# Nanobody variants against a bacterial tunicamycin resistance protein

The target was the bacterial tunicamycin resistance protein: MIVMINGSFGVGKTTVAKLLRDALTGSAIYDPEWAGMVMMRLPQWVNLKGSGTGDFQDIDLWRKSAVAGVRLFRLFASGPVIVPMTFSRRAYFDEIVIGLRCLDPELRVFCLKASLPTVKKRLVARGTRSEGPGAEWIARRIVECAEAHRDTHFGEPVETEDRTAREVAQDITTRLQRD

The starting nanobody, numbered sequentially along the chain, was: QVQLVESGGGLVQAGGSLRLSCAVSGRTINDLVMGWFRQAPGKEREFVAGIVVFFGVTYVADSAKGRFTISRDNAKNSVYLQMDSLKPEDTALYYCAADDLIGTGEKFFGIGYDYWGQGTQVTVSS

Here is the predicted structure of the unmutated complex.
């Protein structure tokens, strides 16, 4: 079984993914950005970036290799494969989901949601620097996510506002068991 | 649990070099994203450099680019920050930080590090 956890930077995806791994026997976490890390080892990796944003999602090769990476990673997992990602672009999301659904027709996609003020507060609480080009890029991405994730196309909504990460993980675990 | 111990700080003259070490216990560094942060007196903590150890992928902040290099030694379960051409502006308390190999892209923006060392002081005299 493949379980995708979509959500904004700062929404708590990583914490929820770790809790799900602990709750689901034999499960493992796969980070699709690992495919991008492999691509960066290439001598010409700068030429593989699709846009000026530095976002791996813009690179066609990356999107295809991310799916291939999940396929390979499943050989090492004895249970569910948990895939945390941040998607706000419908075309990119659809490409990845189609690829993953070909691997596992029972693919589940959840989208963690919180208000923009809550996401900002969570990022500050982690001691994250709030200035410079990297911080500006993150600031733009969380706004894009807040807008895009109003559409349930990006996954089954899971409200995180005023909830602990444990409560959120328990909610997802319960939904997985019903089906 | 993950424990991080920094060493190698000290007093150095401008133009000099230091190598900071971060020894990790409780986990193999291959399962981690590692970063160096610094905090000068009266300033906010800032991200300096990061490494995704398993993949050998590194990032160095613009303020340190060309002068600082981050590296790993799997045999010693340690990460290093080589600091060359040091300036008085580099005077700060330097922290090693780590997190699980998850959400790796945002780590290079200094976001989401859960494990921290106590810090080692670097002082660069003019």
């Amino acid at each position: 079984m493949i379980v995708m956890i979509n959500g904004s930077f700062g929404v708590g995806k990583t914490t929820v993914a770790k809790l799900l791994r602990d709750a689901l026997t034999g499960s493992a976490i796969y980070d699709p950005e690992w495919a991008g890390m492999v691509m960066m080892r290439l001598p010409q990796w700068v030429n593989l970036k699709g846009s000026g944003t530095g976002d791996f999602q813009d690179i066609d090769l990356w999107r295809k290799s991310a799916v291939a990476g999940v396929r390979l990673f499943r050989l090492f997992a004895s249970g569910p494969v948990i895939v945390p990602m941040t998607f706000s672009r419908r075309a990119y999301f659809d490409e990845i989901v189609i690829g993953l659904r070909c691997l596992d027709p029972e693919l589940r996609v959840f989208c963690l949601k919180a208000s923009l003020p809550t996401v900002k507060k969570r990022l500050v609480a982690r001691g994250t620097r709030s200035e410079g080009p990297g911080a500006e890029w993150i600031a733009r991405r969380i706004v894009e996510c807040a807008e895009a994730h109003r559409d349930t196309h990006f996954g089954e909504p899971v409200e995180t506002e005023d909830r602990t990460a444990r409560e959120v993980a328990q909610d997802i675990t319960t939904r997985l068991q019903r089906d | 649990q993950v424990q991080l111990v920094e060493s190698g700080g000290g007093l150095v003259q401008a133009g000099g070099s230091l190598r900071l070490s971060c020894a990790v216990s409780g986990r193999t560094i291959n399962d981690l994203v590692m970063g160096w942060f610094r905090q000068a007196p009266g300033k906010e903590r800032e991200f300096v450099a990061g490494i995704v150890v398993f993949f050998g992928v590194t990032y160095v902040a613009d303020s340190a680019k060309g002068r600082f290099t981050i590296s790993r030694d799997n045999a010693k379960n340690s990460v290093y920050l080589q600091m060359d051409s040091l300036k008085p502006e580099d005077t700060a308390l330097y922290y090693c930080a780590a997190d699980d190999l998850i959400g790796t892209g945002e780590k290079f923006f200094g976001i989401g590090y859960d494990y921290w060392g106590q810090g080692t002081q670097v002082t660069v005299s003019s």

All structures and changes in binding described here were predicted by computation, and none was checked by experiment.

## 1. D99Q+L101Y

The CDR3 mutant D99Q+L101Y was predicted to destabilize the complex severely relative to its parent, the starting nanobody. In the parent, Asp99 formed a salt bridge with target Lys18, while Leu101 lay against target Trp34 and hydrogen-bonded to it through the backbone. Glutamine lacks the charge for that salt bridge, and tyrosine may have been too bulky beside the indole ring. The mutant could not be placed reliably on the target, so both explanations remained inferences. Neither mutation was kept.

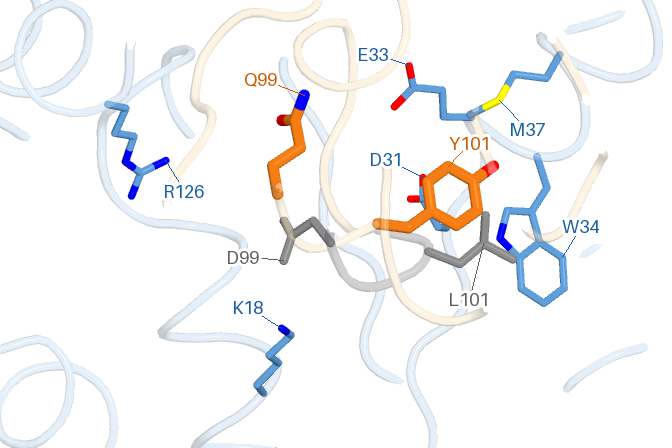
L101Y and D99Q near target Lys18 and Trp34, with old side chains in gray, new ones in orange and target residues in blue. The close-ups each come from a single predicted structure, whose polar contacts are dashed; the discussion ignores those that don't recur across predictions.

## 2. I102F+T104A

Combining I102F with T104A in CDR3 was expected to hurt binding greatly. The parent's Ile102 rested against target Thr14, Lys18 and Ile29, and its Thr104 hydrogen-bonded to target Asp31 and Glu33. Phenylalanine put a broad ring in place of a compact branched group, and alanine removed the hydroxyl while offering little surface in return. No dependable binding mode emerged to show which mattered more, and the parent was retained.

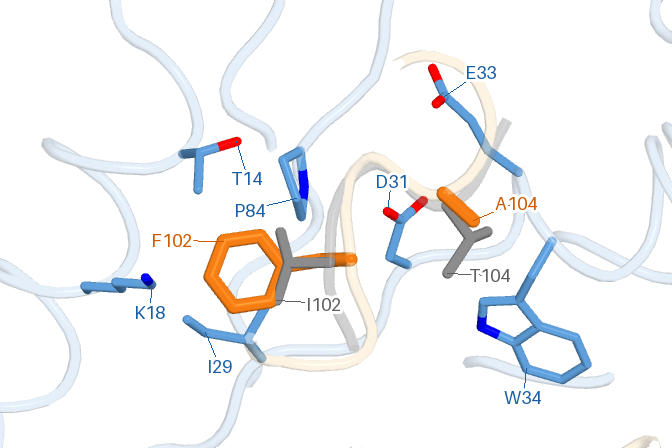
I102F and T104A with target Thr14, Lys18, Ile29, Asp31 and Glu33.

## 3. I102Y+E106M

A large loss of binding was predicted for I102Y+E106M. The mutant placed a hydroxyl-bearing ring at the Ile102 site and removed the charge of the binder's Glu106, which had lain against target Phe9. Methionine would ordinarily suit an aromatic neighbor, so suspicion fell on the larger residue at 102. However, the model settled on no clear arrangement, and the two effects could not be separated. Both mutations were discarded.

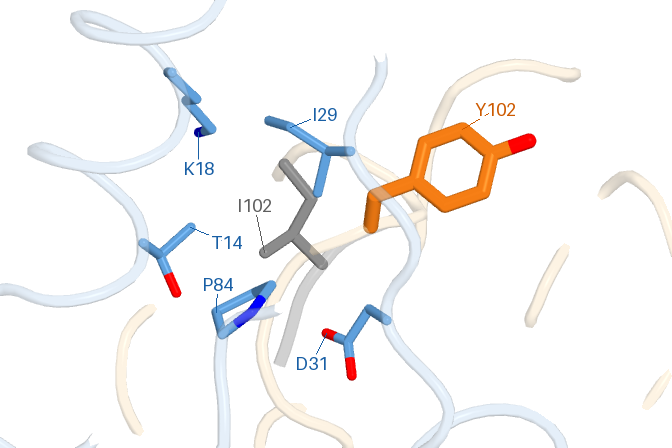
I102Y beside target Thr14, Lys18 and Ile29.

## 4. T104I+I111L

T104I+I111L, also in CDR3, was predicted to diminish binding. Isoleucine kept the branched shape of the binder's Thr104 but had no hydroxyl to offer target Asp31 and Glu33. Leucine moved the branch point of Ile111, which had touched target Ile138. The mutant's placement was too uncertain to tell whether either side chain found new partners, and the starting nanobody remained the parent.

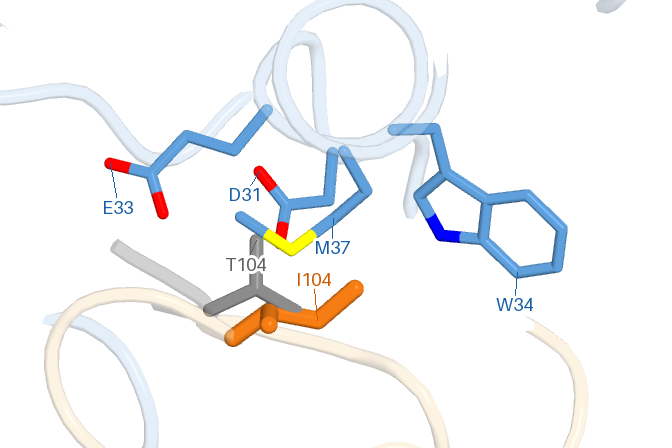
T104I among target Asp31, Glu33, Trp34 and Met37.

## 5. D100E+T104M+G105M+F109K

The CDR3 mutant D100E+T104M+G105M+F109K was predicted to stabilize the complex strongly. The binder's Glu100 still lay along target Lys18, but its longer side chain formed a salt bridge with Arg21, whereas Asp100 had paired with Lys18. Met104 gave up threonine's side-chain hydrogen bonds, made a backbone hydrogen bond to target Glu33, and spread over Glu33, Trp34 and Met37. Met105 kept the backbone bond that glycine had made to Glu33 and added packing against that residue and target Phe56. Lys109 met the same target residues as phenylalanine had, Gly134, Trp137 and Ile138, presumably through its aliphatic stem.

Elsewhere, the binder's Val52 and Leu101 lost their packing on target Met37 and Trp34, respectively, and Phe55 lost a backbone hydrogen bond to target Arg41. The nonpolar surface buried by the methionines may have outweighed these losses, although no mutation was tested alone. The hydroxyl at 104 was evidently dispensable in this setting, and methionine perhaps had a reach that alanine and isoleucine lacked. This mutant became the parent.

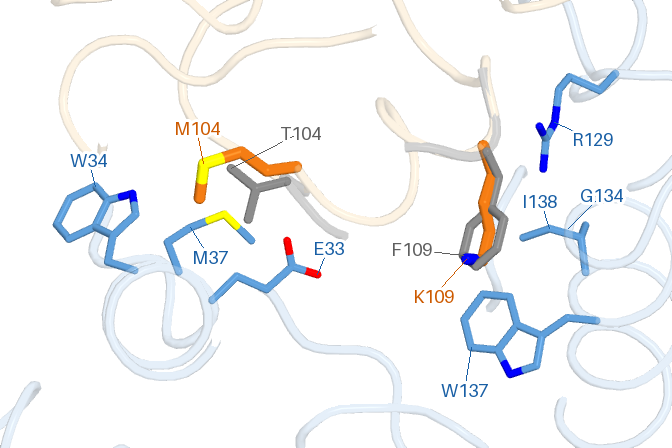
F109K and T104M with target Glu33, Trp34, Met37, Gly134, Trp137 and Ile138.

## 6. I102Q+Y113S

On the new parent, I102Q+Y113S was expected to hurt binding badly. Glutamine brought a polar amide to the site where the binder's Ile102 met target Thr14, Lys18 and Ile29, a poor chemical match for an isoleucine and a lysine stem. Tyr113 of CDR3 had only grazed target Arg126, though its ring may have supported the loop itself. With no trustworthy model of the complex, the cause stayed open. The mutant was set aside.

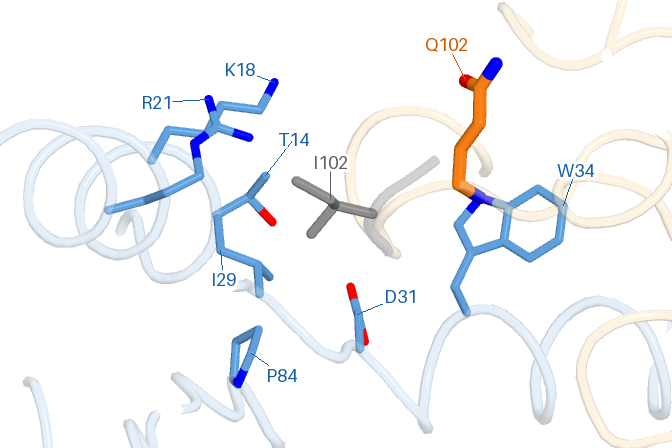
I102Q near target Thr14, Lys18 and Ile29.

## 7. M34V+I111Y

M34V+I111Y was predicted to boost binding. The binder's residue 34, in CDR1, made no persistent target contact as either methionine or valine. In CDR3, Ile111 had packed against target Leu123, Thr128 and Ile138, and Tyr111 kept Leu123 and Ile138, aliphatic partners well suited to an aromatic face.

Other changes appeared at a distance. The binder's Asp99 gained a salt bridge with target Arg126, Phe108 reached target Met37, and Phe55 recovered its backbone bond to Arg41, while Lys109 slipped off Ile138. This suggested a small resettling of the loops, which either mutation could have caused. Both were carried forward in the new parent.

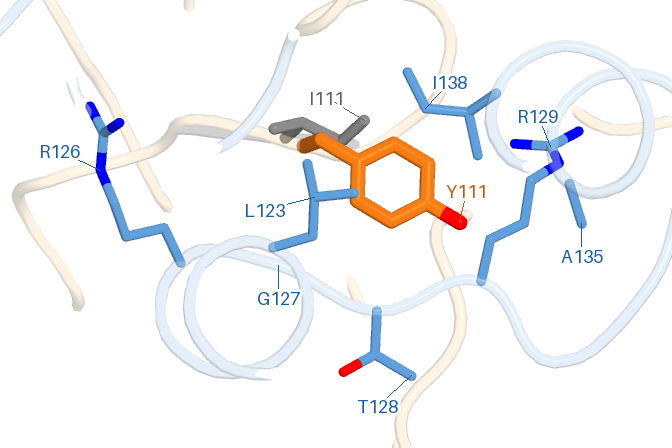
I111Y with target Leu123, Arg126, Thr128 and Ile138.

## 8. L101I+G110L+Y111Q+Y113S

For L101I+G110L+Y111Q+Y113S, the prediction was a sharp destabilization of the complex. In the parent, Gly110 and Tyr113 paired backbone to backbone with target Thr128 and Arg126, and Tyr111 covered Leu123 and Ile138. None of their replacements held a lasting contact. The nanobody bound in a different orientation, with Ile101 against target Pro117 instead of bonded to Trp34. Losing a flexible glycine and both rings probably undid the shape and packing of this CDR3 segment. The parent was unchanged.

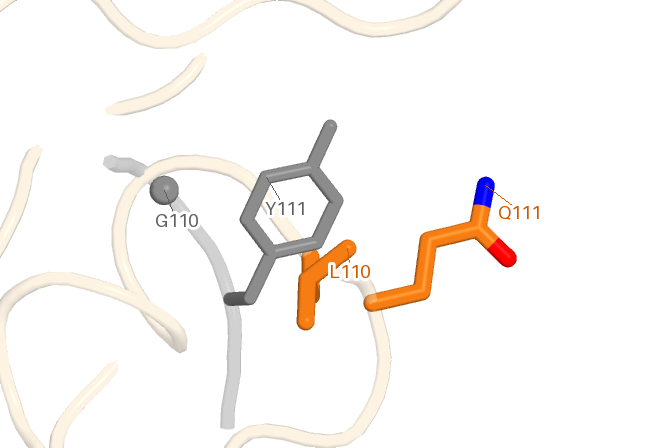
Y111Q and G110L, with the old binder laid onto the new pose and no target residue close enough to be drawn.

## 9. E106S+Y113I

E106S+Y113I was predicted to diminish binding substantially. Serine was probably too short to reproduce the contact of the binder's Glu106 with target Phe9. Tyr113 had bonded to target Arg126 through its main chain, which isoleucine could in principle also do, although β-branching might have altered the local conformation. The mutant yielded no credible docked structure in which to check these ideas and was dropped.

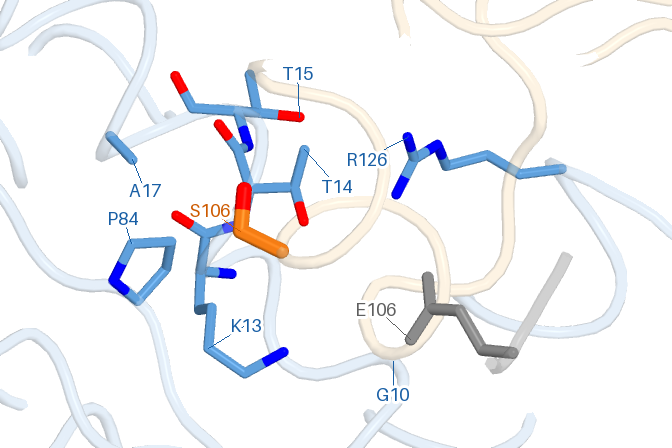
E106S laid onto the earlier design's pose, near target Gly10, Lys13, Thr14 and Thr15.

## 10. G103N+G110E+Y111F+D114E

The four CDR3 mutations G103N+G110E+Y111F+D114E were together expected to hurt binding considerably. The parent's Gly103 and Gly110 made backbone hydrogen bonds to target Asp31 and Thr128, close approaches that may have left limited room for side chains. The other changes were conservative. Phe111 retained the ring that had covered target Leu123 and Ile138, and Glu114 retained the charge with which Asp114 had engaged Lys18 and Arg126, though on a longer arm. The binding geometry was unresolved, so no single mutation could be blamed, and none was adopted.

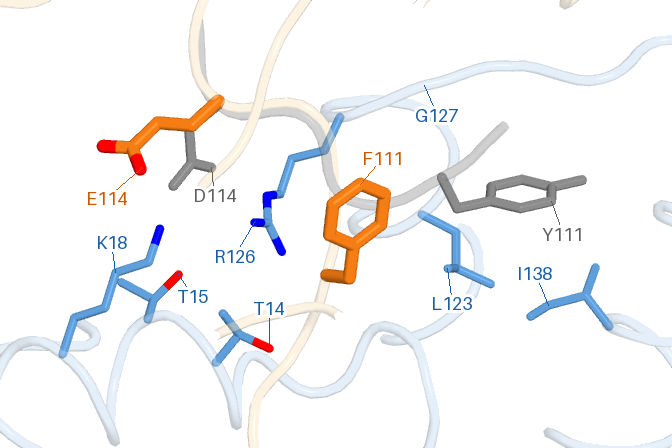
Y111F and D114E laid onto the earlier design's pose, with target Lys18, Leu123, Arg126 and Ile138.

## 11. G110M+G112S

Replacing two CDR3 glycines in G110M+G112S was predicted to destabilize the complex markedly. Met110 packed against target Phe9, Leu123, Thr128 and Ile138 and still bonded to Thr128 through its backbone. Ser112, however, merely rested on target Arg126, where Gly112 had made backbone hydrogen bonds.

The nanobody also shifted. Its Tyr59 reached target Arg41 and its Met105 reached Phe9 and Met37, but Phe55 in CDR2 lost its contacts with Met37, Val38 and Arg41. The added packing apparently did not repay the lost backbone pairing and the displacement of CDR2. The parent kept both glycines.

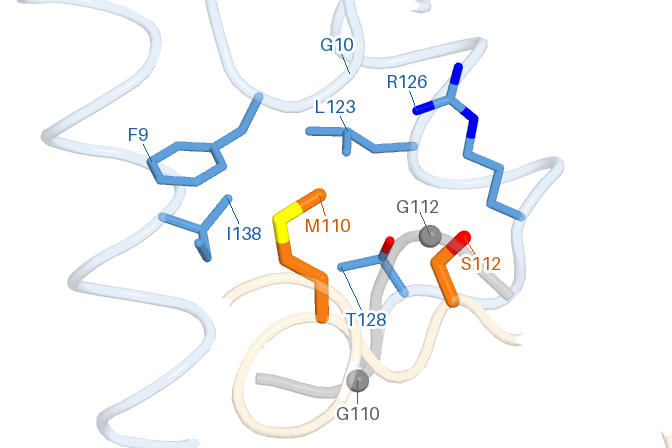
G110M and G112S with target Phe9, Leu123, Arg126, Thr128 and Ile138.

## 12. V52E+Y113H

Binding was predicted to be greatly diminished by V52E+Y113H. The binder's Val52, in CDR2, had only brushed target Met37, and glutamate introduced a charge beside that nonpolar side chain. Histidine put a smaller, more polar ring at 113, where the parent's backbone paired with target Arg126. Either might have disturbed the fit, but no convincing complex was obtained. The mutant was not pursued.

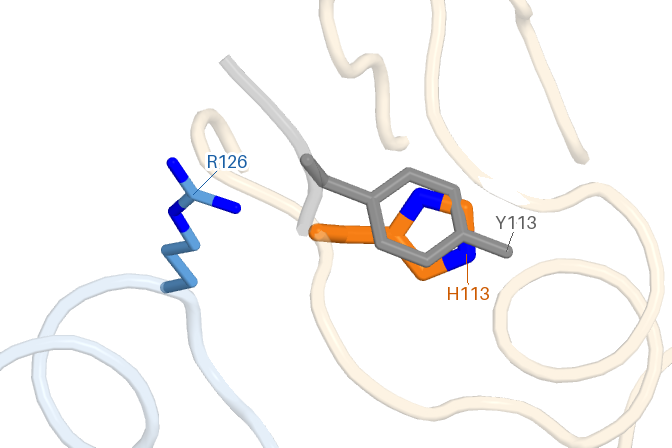
Y113H beside target Arg126.

## 13. V52A+L101N

V52A+L101N was expected to help binding. Ala52 withdrew from the marginal contact that valine had made with target Met37. Asn101 preserved the backbone hydrogen bond to target Trp34, and since leucine no longer packed there in the parent, a smaller polar residue probably cost little. The framework residue Arg45 gained a hydrogen bond to the backbone of target Val124. The contacts at the mutated positions did not themselves explain the gain. This mutant became the parent.

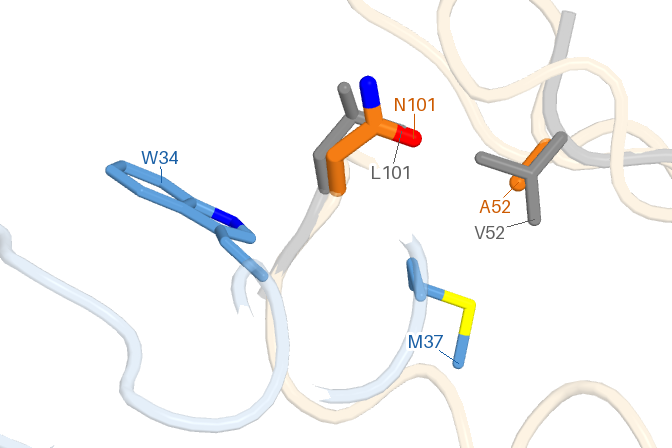
L101N and V52A with target Trp34 and Met37.

## 14. V53S+G103S

V53S+G103S was predicted to leave binding essentially unchanged. The binder's residue 53, in CDR2, had no stable target contact before or after. Ser103 kept glycine's backbone hydrogen bond to target Asp31, suggesting room for a small side chain. Nearby, the binder's Met105 traded packing on target Asp55 and Trp137 for packing on Glu33. With no clear advantage, the mutations were not carried forward.

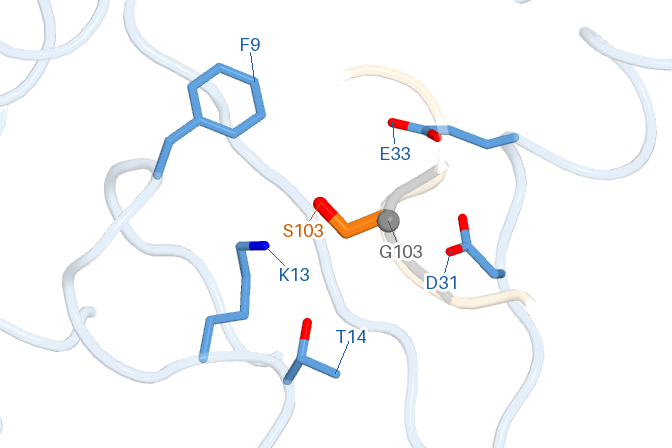
G103S near target Thr14, Asp31 and Glu33.

## 15. I102F+M105F

The CDR3 pair I102F+M105F was predicted to destabilize the complex. Phe102 kept isoleucine's contacts with target Thr14, Lys18 and Ile29 and extended to Asp31 and Trp34. Phe105 retained the backbone bond to target Glu33 and the packing on Phe56 and Trp137, but lost Asp55. Broader contact at 102 therefore did not ensure a better prediction. The rigid rings may have fitted less comfortably than the aliphatic side chains, although their effects were not separated. The parent was retained.

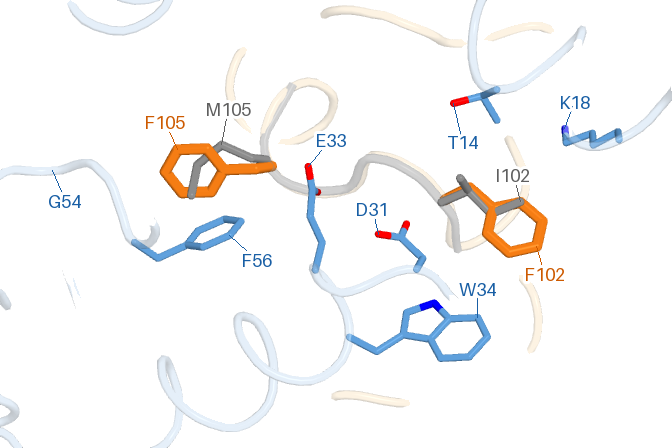
M105F and I102F with target Thr14, Lys18, Asp31, Glu33, Trp34 and Phe56.

## The final design and the target's preferences

The best design overall was mutant 13, which carried M34V+V52A+D100E+L101N+T104M+G105M+F109K+I111Y. It was predicted to bind far better than the starting nanobody, with a confidently modelled interface.

Its sequence was: QVQLVESGGGLVQAGGSLRLSCAVSGRTINDLVVGWFRQAPGKEREFVAGIAVFFGVTYVADSAKGRFTISRDNAKNSVYLQMDSLKPEDTALYYCAADENIGMMEKFKGYGYDYWGQGTQVTVSS

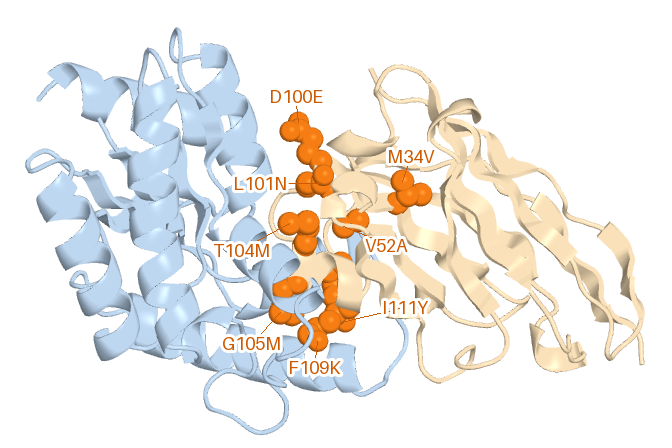
The whole final complex, with the target in pale blue, the binder in pale orange and side chains that differ from the start as orange spheres.

The predictions favored an interface carried mainly by CDR3. The binder's acidic Asp99, Glu100 and Asp114 complemented the target's basic Lys18, Arg21 and Arg126. Flexible methionines at 104 and 105 covered target Trp34, Met37, Phe56 and Trp137 while their backbones bonded to Glu33. Isoleucine was favored at 102, against target Thr14, Lys18 and Ile29, and tyrosine at 111, against Leu123 and Ile138. Glu106 lay on target Phe9 and Lys109 on Trp137, while asparagine sufficed at 101 and glycine or serine at 103.

Backbone pairing of the binder's Gly110, Gly112 and Tyr113 with target Thr128 and Arg126 held the other end of the loop. Phe55 and Val57 in CDR2 supplied nonpolar cover around target Met37, and framework residues, notably Arg45, lined the target segment from Val124 to Ser130.

The predictions disfavored every mutant that replaced Ile102, Glu106, Gly110, Gly112 or Tyr113, as well as those that neutralized Asp99 or put a charge at 52. Because these mutations always came with others, they are best treated as changes to avoid rather than as individually established causes.